Interviewer: What is the target?

Designer: Bacterial dihydrofolate reductase, the enzyme that reduces dihydrofolate to tetrahydrofolate.

Interviewer: Here is its sequence: MSEIILIAAIAQTNGVIGDRGKLPWSIPEDLKRFRQLTLNHTVIMGRKTWEFDLQKRPLNQRTNVIVSSQSLTSNLPNVEFVRSLSEAFDRSDEKLFVMGGASIYRQALEFVDRMELTIVEGDYNGDVYFLEWRDRLDEFQLVRSEQRNGYRFETYCR

And this is the starting minibinder: DLLDRLYEAVKQGKDEDEIMKAFSEIAKESGKKEFLEAFEKFKKFVRKHVKDEERRNDLLDLFEDAYFYIFLR

Backbone model:
Amino acid sequence: MSEIILIAAIAQTNGVIGDRGKLPWSIPEDLKRFRQLTLNHTVIMGRKTWEFDLQKRPLNQRTNVIVSSQSLTSNLPNVEFVRSLSEAFDRSDEKLFVMGGASIYRQALEFVDRMELTIVEGDYNGDVYFLEWRDRLDEFQLVRSEQRNGYRFETYCR
Amino acid sequence: DLLDRLYEAVKQGKDEDEIMKAFSEIAKESGKKEFLEAFEKFKKFVRKHVKDEERRNDLLDLFEDAYFYIFLR
């Protein structure tokens, strides 16, 4: 049975996850952590993330699953298209990392077994938000918290 | 100047943490277009100056991961 993992970096005060197509912060340790957690596993993303943010560039050494209601195909061996998150979650992979965007995060919340969150402290302006993870915290246990200067890593499980 | 620092870190065999710090600094100061242009220059540099195939591929993968990490929406 696959573990469904939401992975996100989120501004603590207002839930910002992006500003004009870019993270508003630069945290090298979080880039390293993102790579270490996802390497050799399956990553799930929305069509807009795939087309506009990644410009159709897959993450190497990962299986890239793109959710789109459109009938899309790819010749790349590590890229697959599915019609829904339910279809994406029907996989037999050990771990399924949900990577956004915001719509995909919101849809995934009810299915997520684990949240790997980077909570970025301080005030950030942005135009993409994800606050809804806070509304479901009573369904999860905080099992790990690692404080840094200006951010922390939190792992929630259920 | 930031690319020059990245090139020197690579030539000196700096570890992954130092390389990722340099990527993050370039990303902080760049929009998506500028970052992709830096990536193309970095690919040319790595292909020319890094002989070990495994290290070459790792460096390119790290830059790809930095792009994804920074420009995810």
């Amino acid at each position: 049975m696959s573990e469904i993992i939401l992975i996100a970096a989120i501004a603590q005060t207002n839930g910002v996850i992006g500003d004009r197509g870019k993270l508003p912060w630069s945290i090298p340790e979080d880039l390293k952590r993102f790579r270490q957690l996802t390497l050799n596993h399956t990553v799930i993303m929305g069509r807009k993330t795939w087309e506009f943010d990644l410009q159709k560039r897959p993450l190497n050494q990962r299986t890239n699953v793109i959710v789109s209601s459109q009938s899309l195909t790819s010749n790349l061996p590590n890229v697959e298209f599915v019609r829904s998150l339910s279809e994406a979650f029907d996989r037999s992979d050990e771990k399924l990392f949900v990577m956004g965007g915001a719509s995909i995060y919101r849809q995934a919340l009810e299915f997520v077994d684990r949240m790997e969150l980077t909570i970025v402290e301080g005030d950030y302006n942005g135009d993409v938000y994800f606050l809804e993870w806070r509304d479901r915290l009573d369904e999860f246990q905080l099992v790990r918290s690692e404080q840094r200067n200006g951010y922390r890593f939190e792992t929630y499980c259920r | 100047d930031l690319l020059d620092r990245l090139y020197e870190a690579v030539k000196q065999g700096k570890d992954e943490d130092e390389i990722m710090k340099a990527f993050s600094e370039i990303a902080k100061e760049s929009g998506k277009k500028e970052f992709l242009e830096a990536f193309e220059k970095f690919k040319k540099f790595v292909r020319k100056h890094v002989k070990d195939e495994e290290r070459r591929n790792d460096l390119l993968d790290l830059f790809e991961d930095a792009y994804f990490y920074i420009f995810l929406r």

What is the site like?

Designer: It has hydrophobic residues such as Leu23, Leu31, Phe34 and Met99 alongside charged ones, including Asp30, Arg35, Asp53 and Arg57. The binder meets it mainly through its second and fourth helices. Every structure and binding effect here is computed, and none is measured.

Interviewer: We compare each candidate with the reference, the best design so far. Would A27L with F68Y help or hurt the interaction?

Designer: Hurt, the prediction says. In the reference, binder Ala27 makes a backbone hydrogen bond to target Lys22, and binder Phe68 rests against target Leu59 and Met99. The candidate has no reliable pose. A hydroxyl may suit that greasy patch poorly, but either swap could be responsible.

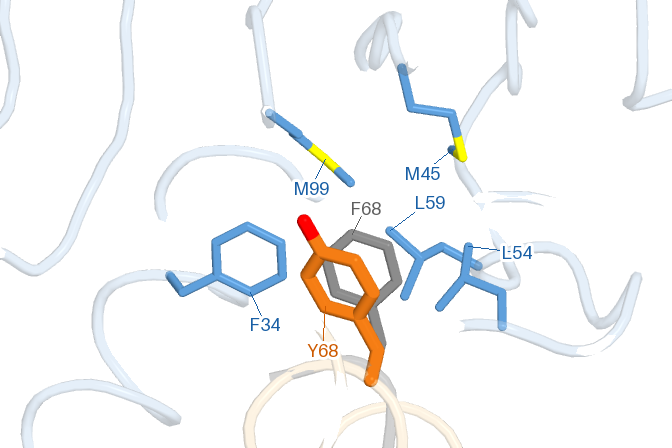
F68Y near target Phe34, Leu59 and Met99, with the old side chain gray, the new one orange and target residues blue. The close-ups each come from a single predicted structure, whose polar contacts are dashed; some don't hold up in repeat predictions, and the text doesn't count them.

Interviewer: If the reference acquires E64R and D65Y, which way does binding move?

Designer: Sharply downward, as modelled. Binder Glu64 forms a salt bridge with target Arg57, and binder Asp65 with target Arg35 and Arg62. Both acids disappear and a positive charge arrives beside arginines, which may be why no dependable pose emerges.

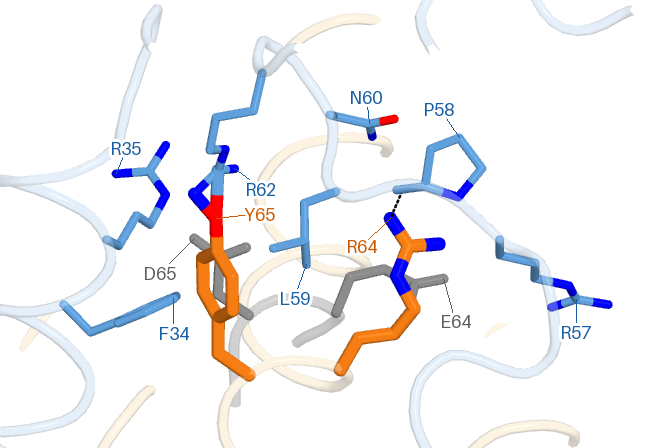
E64R and D65Y with target Arg35, Arg57 and Arg62.

Interviewer: How is binding affected by Y67L with R73H?

Designer: Very negatively, in the prediction. Binder Tyr67 lies against target Asp53 and Arg57, while binder Arg73 only grazes target Thr49 and Gly101. The new pose is uncertain. Losing the broad aromatic ring could matter, though I can't separate the swaps.

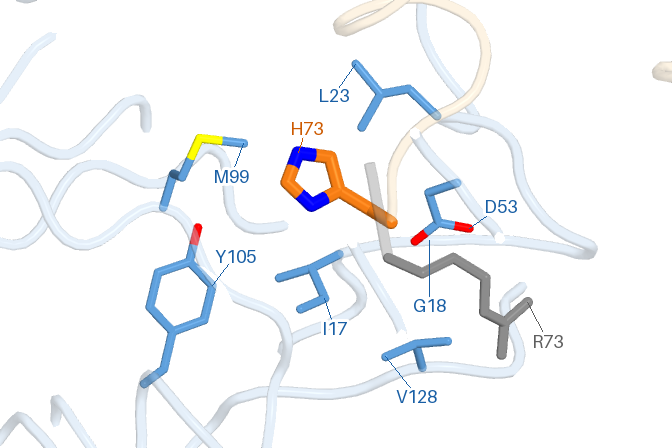
R73H with target Gly18, Leu23 and Asp53.

Interviewer: What's your best estimate for F39M with A66E: does it strengthen, weaken or preserve binding?

Designer: Weakens it greatly, by this estimate. Binder Phe39 leans on target Arg57, and binder Ala66 on target Leu31. A carboxylate pressed against leucine could be costly, but without a trustworthy pose that remains a guess.

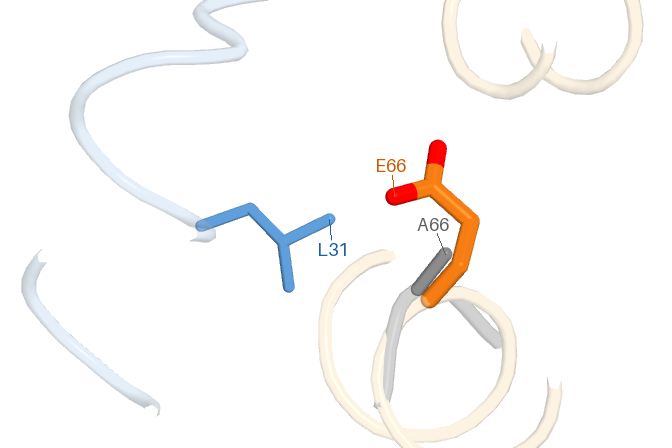
A66E beside target Leu31.

Interviewer: Would K32T, F68I and F71L together help or hurt?

Designer: They're predicted to hurt badly. Binder Lys32 hydrogen-bonds to the backbone of target Phe52, binder Phe68 contacts target Leu59 and Met99, and binder Phe71 contacts target Lys22. All become smaller, perhaps losing reach, and the candidate finds no clear placement.

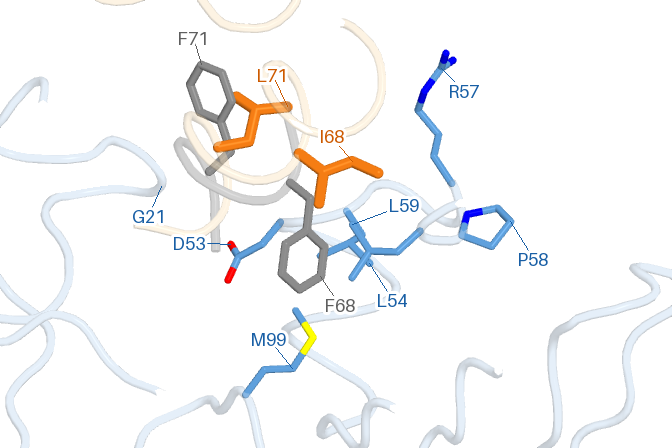
F68I and F71L with target Gly21, Leu59 and Met99.

Interviewer: Suppose the reference takes K32S and D65F. Where does binding go?

Designer: Far downward, by the computation, with no convincing pose. Serine probably can't span the distance from binder position 32 to target Phe52, and phenylalanine can't replace binder Asp65's charge pairing with target Arg35 and Arg62. Either loss might suffice.

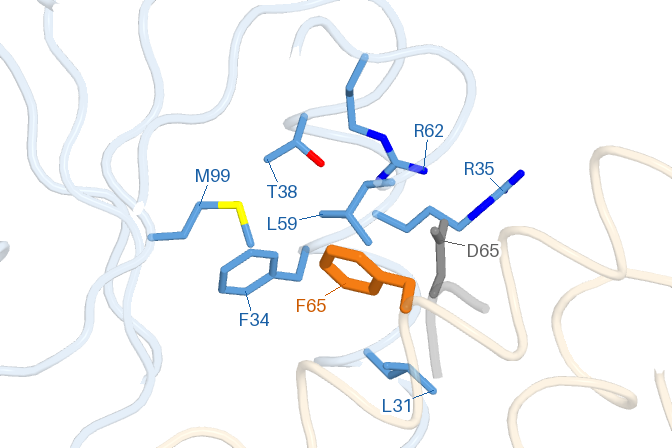
D65F with target Phe34, Arg35 and Arg62.

Interviewer: What does A27M alone do to binding?

Designer: The predicted effect is negative. Binder Ala27 bonds to target Lys22 through its backbone, which methionine could also do, so that contact doesn't explain it. The pose is unresolved. Since the leucine candidate also falls behind, I suspect there is little room here.

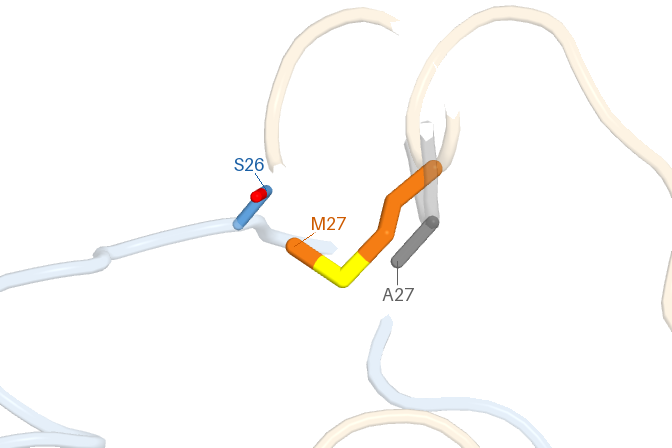
A27M beside target Ser26.

Interviewer: Would you estimate that F68Y with F71K strengthens, weakens or preserves binding?

Designer: Weakens it severely, by this estimate. Binder Phe68 gains a hydroxyl near target Leu59 and Met99, and the binder ring touching target Lys22 becomes another lysine. Burying a polar group and pairing like charges are both plausible costs, but the pose is too uncertain to check.

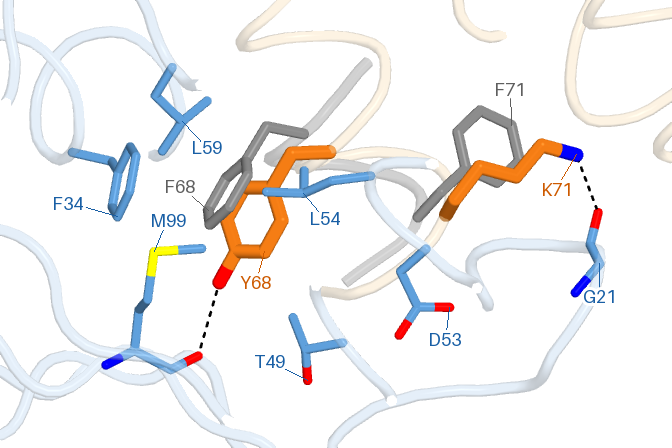
F68Y and F71K with target Gly21, Phe34, Leu59 and Met99.

Interviewer: Does Y67R help or hurt?

Designer: It's expected to hurt. Binder Tyr67 sits against target Asp53 and Arg57, so arginine might attract one while repelling the other. No firm pose results. Taken with the leucine candidate, this suggests that the spot prefers an aromatic ring.

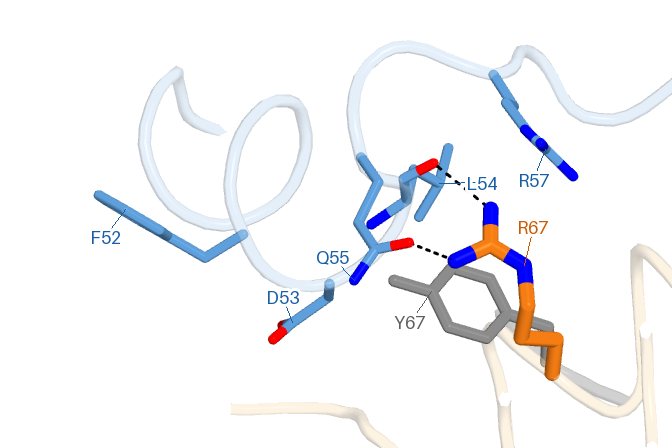
Y67R with target Asp53, Leu54 and Arg57.

Interviewer: Imagine the reference with M20F, F71K and R73T. Which way does binding shift?

Designer: Steeply downward, in the model. Flexible binder Met20, against target Leu31 and Lys32, becomes a rigid ring. Binder position 71 again puts a positive charge near target Lys22, and binder Arg73 has little contact to lose. With no credible pose, the blame stays unassigned.

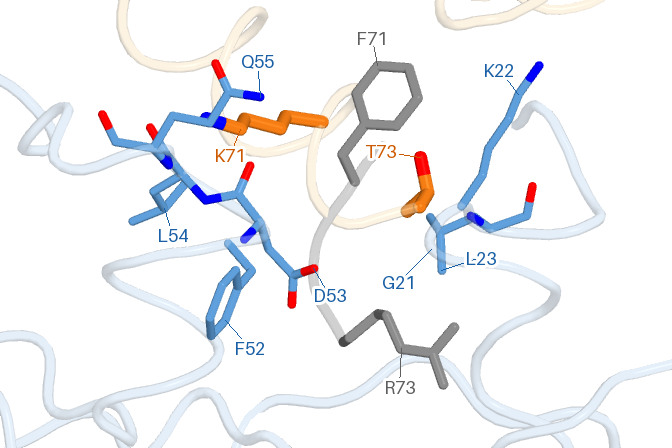
R73T and F71K, overlaid on the reference pose, with target Gly21, Lys22 and Asp53.

Interviewer: How do S30E and L62D affect binding?

Designer: Very negatively, as computed, and the placement is doubtful. Binder Ser30 makes a backbone hydrogen bond to target Lys22, and binder Leu62 rests on target Arg35. Acids beside basic residues sound attractive, but charge may not make up for lost shape or packing.

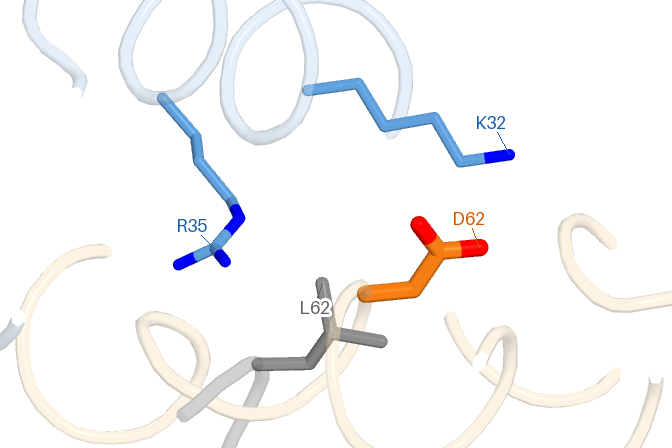
L62D with target Lys32 and Arg35.

Interviewer: And your estimate for Y69V: stronger, weaker or unchanged?

Designer: Weaker, by this estimate. Binder Tyr69 touches target Leu23, Asp30, Leu31 and Phe34, and hydrogen-bonds to that aspartate. Valine keeps only Leu31 and Phe34. Elsewhere, the binder gains packing on target Asn60 and Leu31 and loses some on Arg35 and Arg57. I infer that the pocket rewards a long ring with a polar tip.

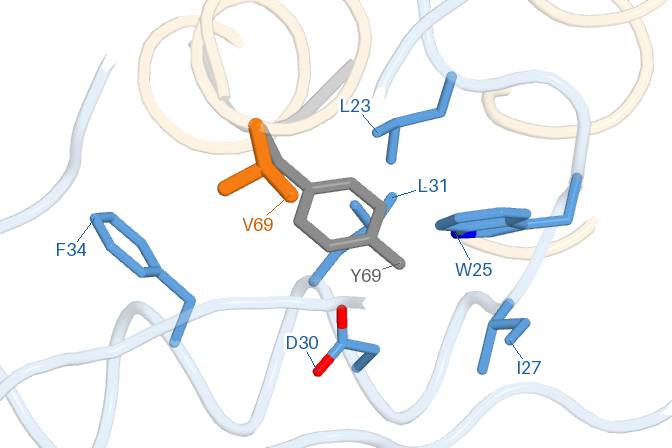
Y69V with target Leu23, Asp30, Leu31 and Phe34.

Interviewer: Would R73V help or hurt?

Designer: Neither, really, in the prediction. Where binder Arg73 makes only glancing contact, valine settles against target Gly18, Gly21, Lys22 and Leu23. Binder Lys32 gains a hydrogen bond to the backbone of target Asp53, while binder Leu62 leaves target Arg35. Extra contact evidently needn't mean a gain, and the reference stays.

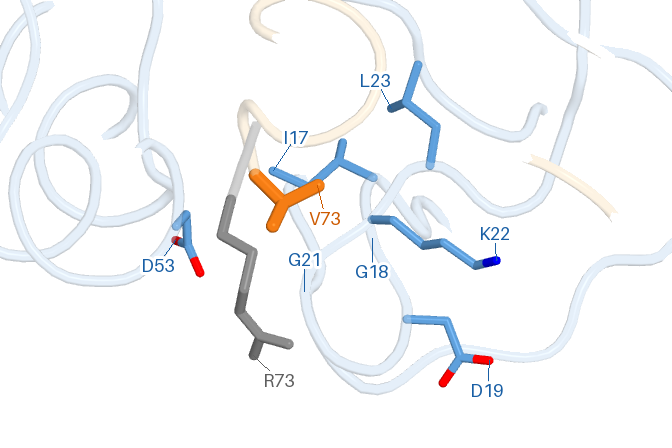
R73V with target Gly18, Gly21, Lys22 and Leu23.

Interviewer: If the reference picks up E16R and I70M, where does binding head?

Designer: A long way down, as predicted, with no settled pose. Binder Glu16 pairs with target Arg35, so the swap could turn attraction into repulsion. Binder Ile70 bonds backbone to backbone with target Leu23, which methionine should allow. I suspect the charge reversal, though it isn't isolated.

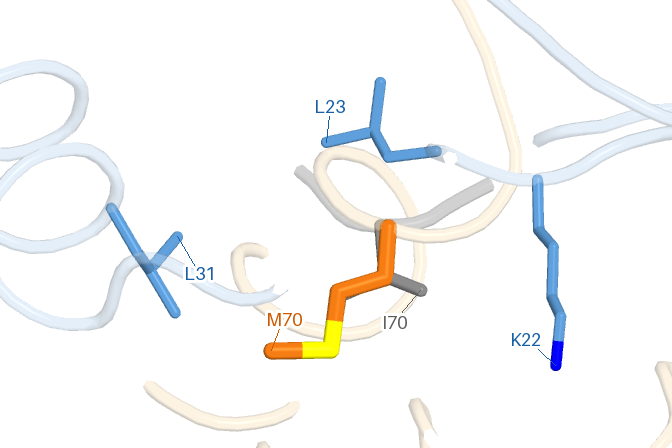
I70M with target Lys22, Leu23 and Leu31.

Interviewer: How is binding affected by R73Q?

Designer: Very positively, in the prediction, and this candidate becomes the reference. Unlike the loosely engaged arginine, binder Gln73 nestles against target Gly21 and Asp53 and bonds backbone to backbone with target Ala102. Binder Lys32 also gains packing and a hydrogen bond at target Asp53. A neutral, polar side chain may seat the tail better than arginine or valine does.

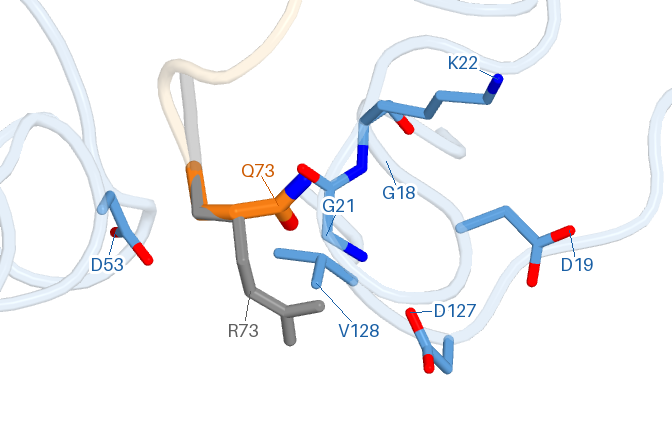
R73Q with target Gly18, Gly21, Lys22 and Asp53.

Interviewer: Do you estimate that S30N, E64I and L72A strengthen, weaken or preserve binding?

Designer: Strengthen it, by this estimate, so all three carry forward. Binder Asn30 keeps the backbone bond to target Lys22. Binder Ile64 gives up the salt bridge and merely brushes target Arg57. Binder position 72 moves from target Thr49 and Met99 to Asp53. Binder Tyr67 and Gln73 gain packing, while binder Lys32 loses its backbone-directed hydrogen bonds. These contacts don't clearly explain the gain, but the Glu64 bridge appears dispensable.

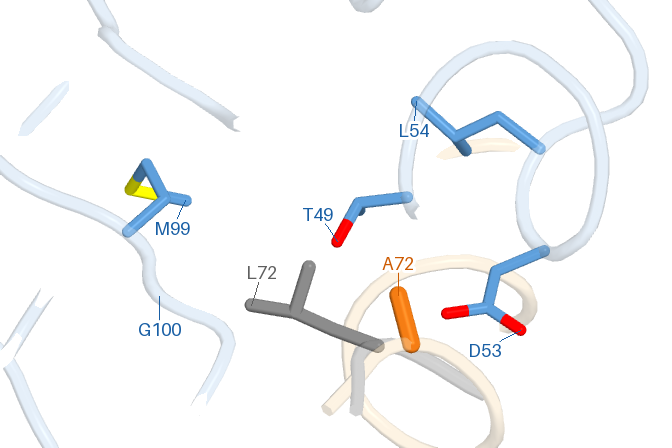
L72A with target Thr49, Asp53 and Met99.

Interviewer: Would L36W, D65W and Q73H help or hurt?

Designer: Hurt considerably, as modelled. Binder Trp36 turns faint contacts with target Gln55 and Arg57 into packing, and hydrogen-bonds to Gln55. Binder Trp65 spreads toward target Leu31, Phe34 and Met99 but forfeits the salt bridges to Arg35 and Arg62. Binder His73 trades target Gly18, Gly21 and Lys22 for Leu23 and Phe34. Added bulk may not repay the lost charge pairing, though the glutamine's loss could matter too.

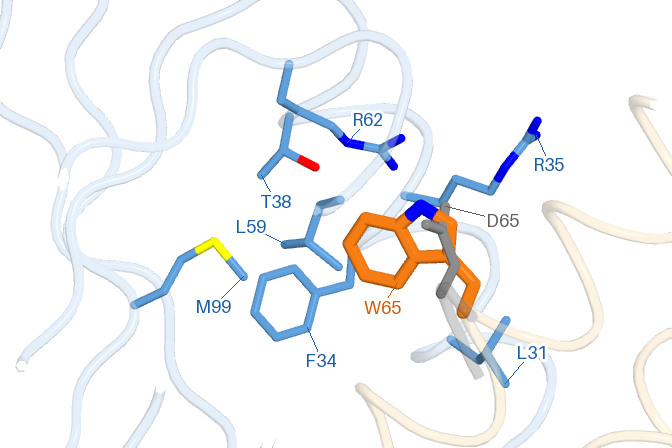
D65W with target Leu31, Phe34, Arg35 and Arg62.

Interviewer: Say the reference acquires K32R and I70M. Which direction does binding take?

Designer: Upward, the prediction says, and this becomes the reference. Binder Arg32 keeps lysine's salt bridge to target Asp53, adds packing there, and hydrogen-bonds to the backbones of target Gly21 and Asp53, as its broad guanidinium group allows. Binder Met70 keeps its backbone bond and now lies against target Lys22 and Leu23. Some packing is lost elsewhere, and either swap may drive the gain. It does strengthen my earlier suspicion of E16R.

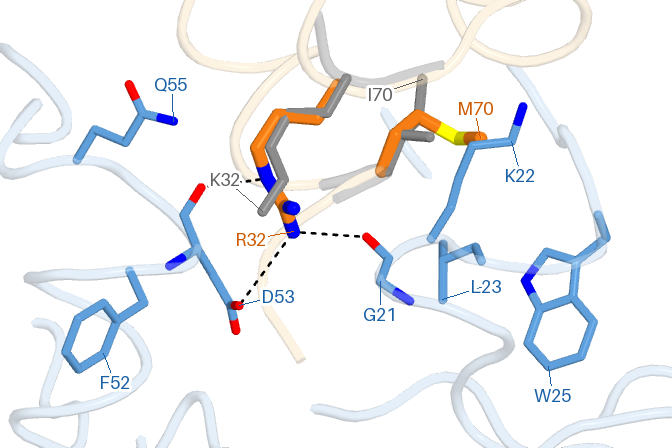
K32R and I70M with target Gly21, Lys22, Leu23 and Asp53.

Interviewer: How does binding respond to F23L with K28S?

Designer: Positively, as computed, and both swaps are kept. Binder position 23 has no lasting target contact before or after. Binder Ser28 retains the backbone bond to target Lys22 but drops lysine's packing on target Ser26. The contacts don't account for the improvement; less positive charge near target Lys22 is one possibility.

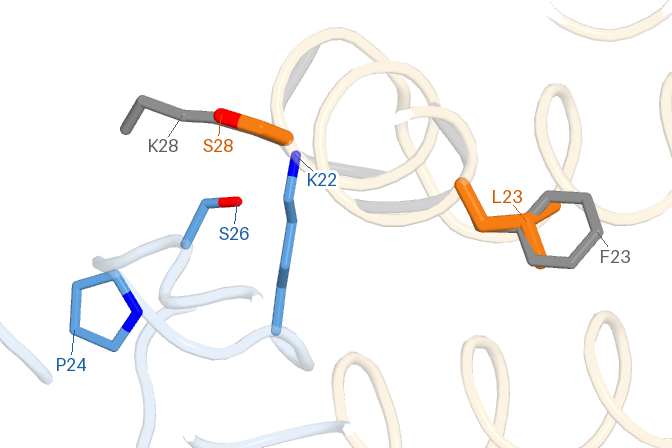
K28S and F23L with target Lys22, Pro24 and Ser26.

Interviewer: Which design comes out best overall?

Designer: That one, which carries F23L, K28S, S30N, K32R, E64I, I70M, L72A and R73Q. It is predicted to bind far better than the start, with a confidently modelled interface.

Its sequence is: DLLDRLYEAVKQGKDEDEIMKALSEIASENGRKEFLEAFEKFKKFVRKHVKDEERRNDLLDLFIDAYFYMFAQ

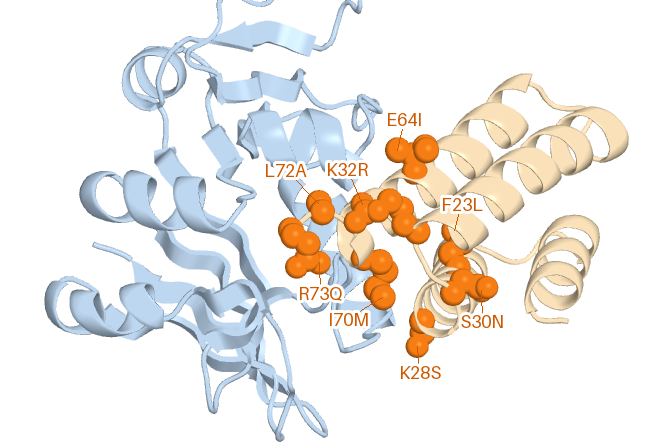
The whole final complex, with the target pale blue, the binder pale orange and side chains that differ from the start as orange spheres.

Interviewer: So what does this target want from a binder?

Designer: The predictions favor an aromatic core on the fourth helix. Binder Tyr69 reaches target Asp30 amid hydrophobic residues, Phe68 fits against target Phe34, Met45, Leu54, Leu59 and Met99, Tyr67 meets target Leu54 and Arg57, and Phe71 covers target Lys22. Single swaps support the tyrosines, while the case for the phenylalanines rests on combined swaps.

Around that core, they favor acids at binder positions 16 and 65 facing target Arg35, arginine at 32 for target Asp53, and methionine at 70 along target Leu23. Binder positions 27, 28 and 30 hold target Lys22 through their backbones, with 27 best left small. Glutamine at binder position 73 gives the clearest predicted gain from a single swap.

They argue against shrinking Tyr69, replacing Tyr67 or enlarging Ala27. More tentatively, they disfavor trading Asp65 for a ring, putting acids at binder positions 62 or 66, and placing positive charges opposite the target's Lys22 or its arginines.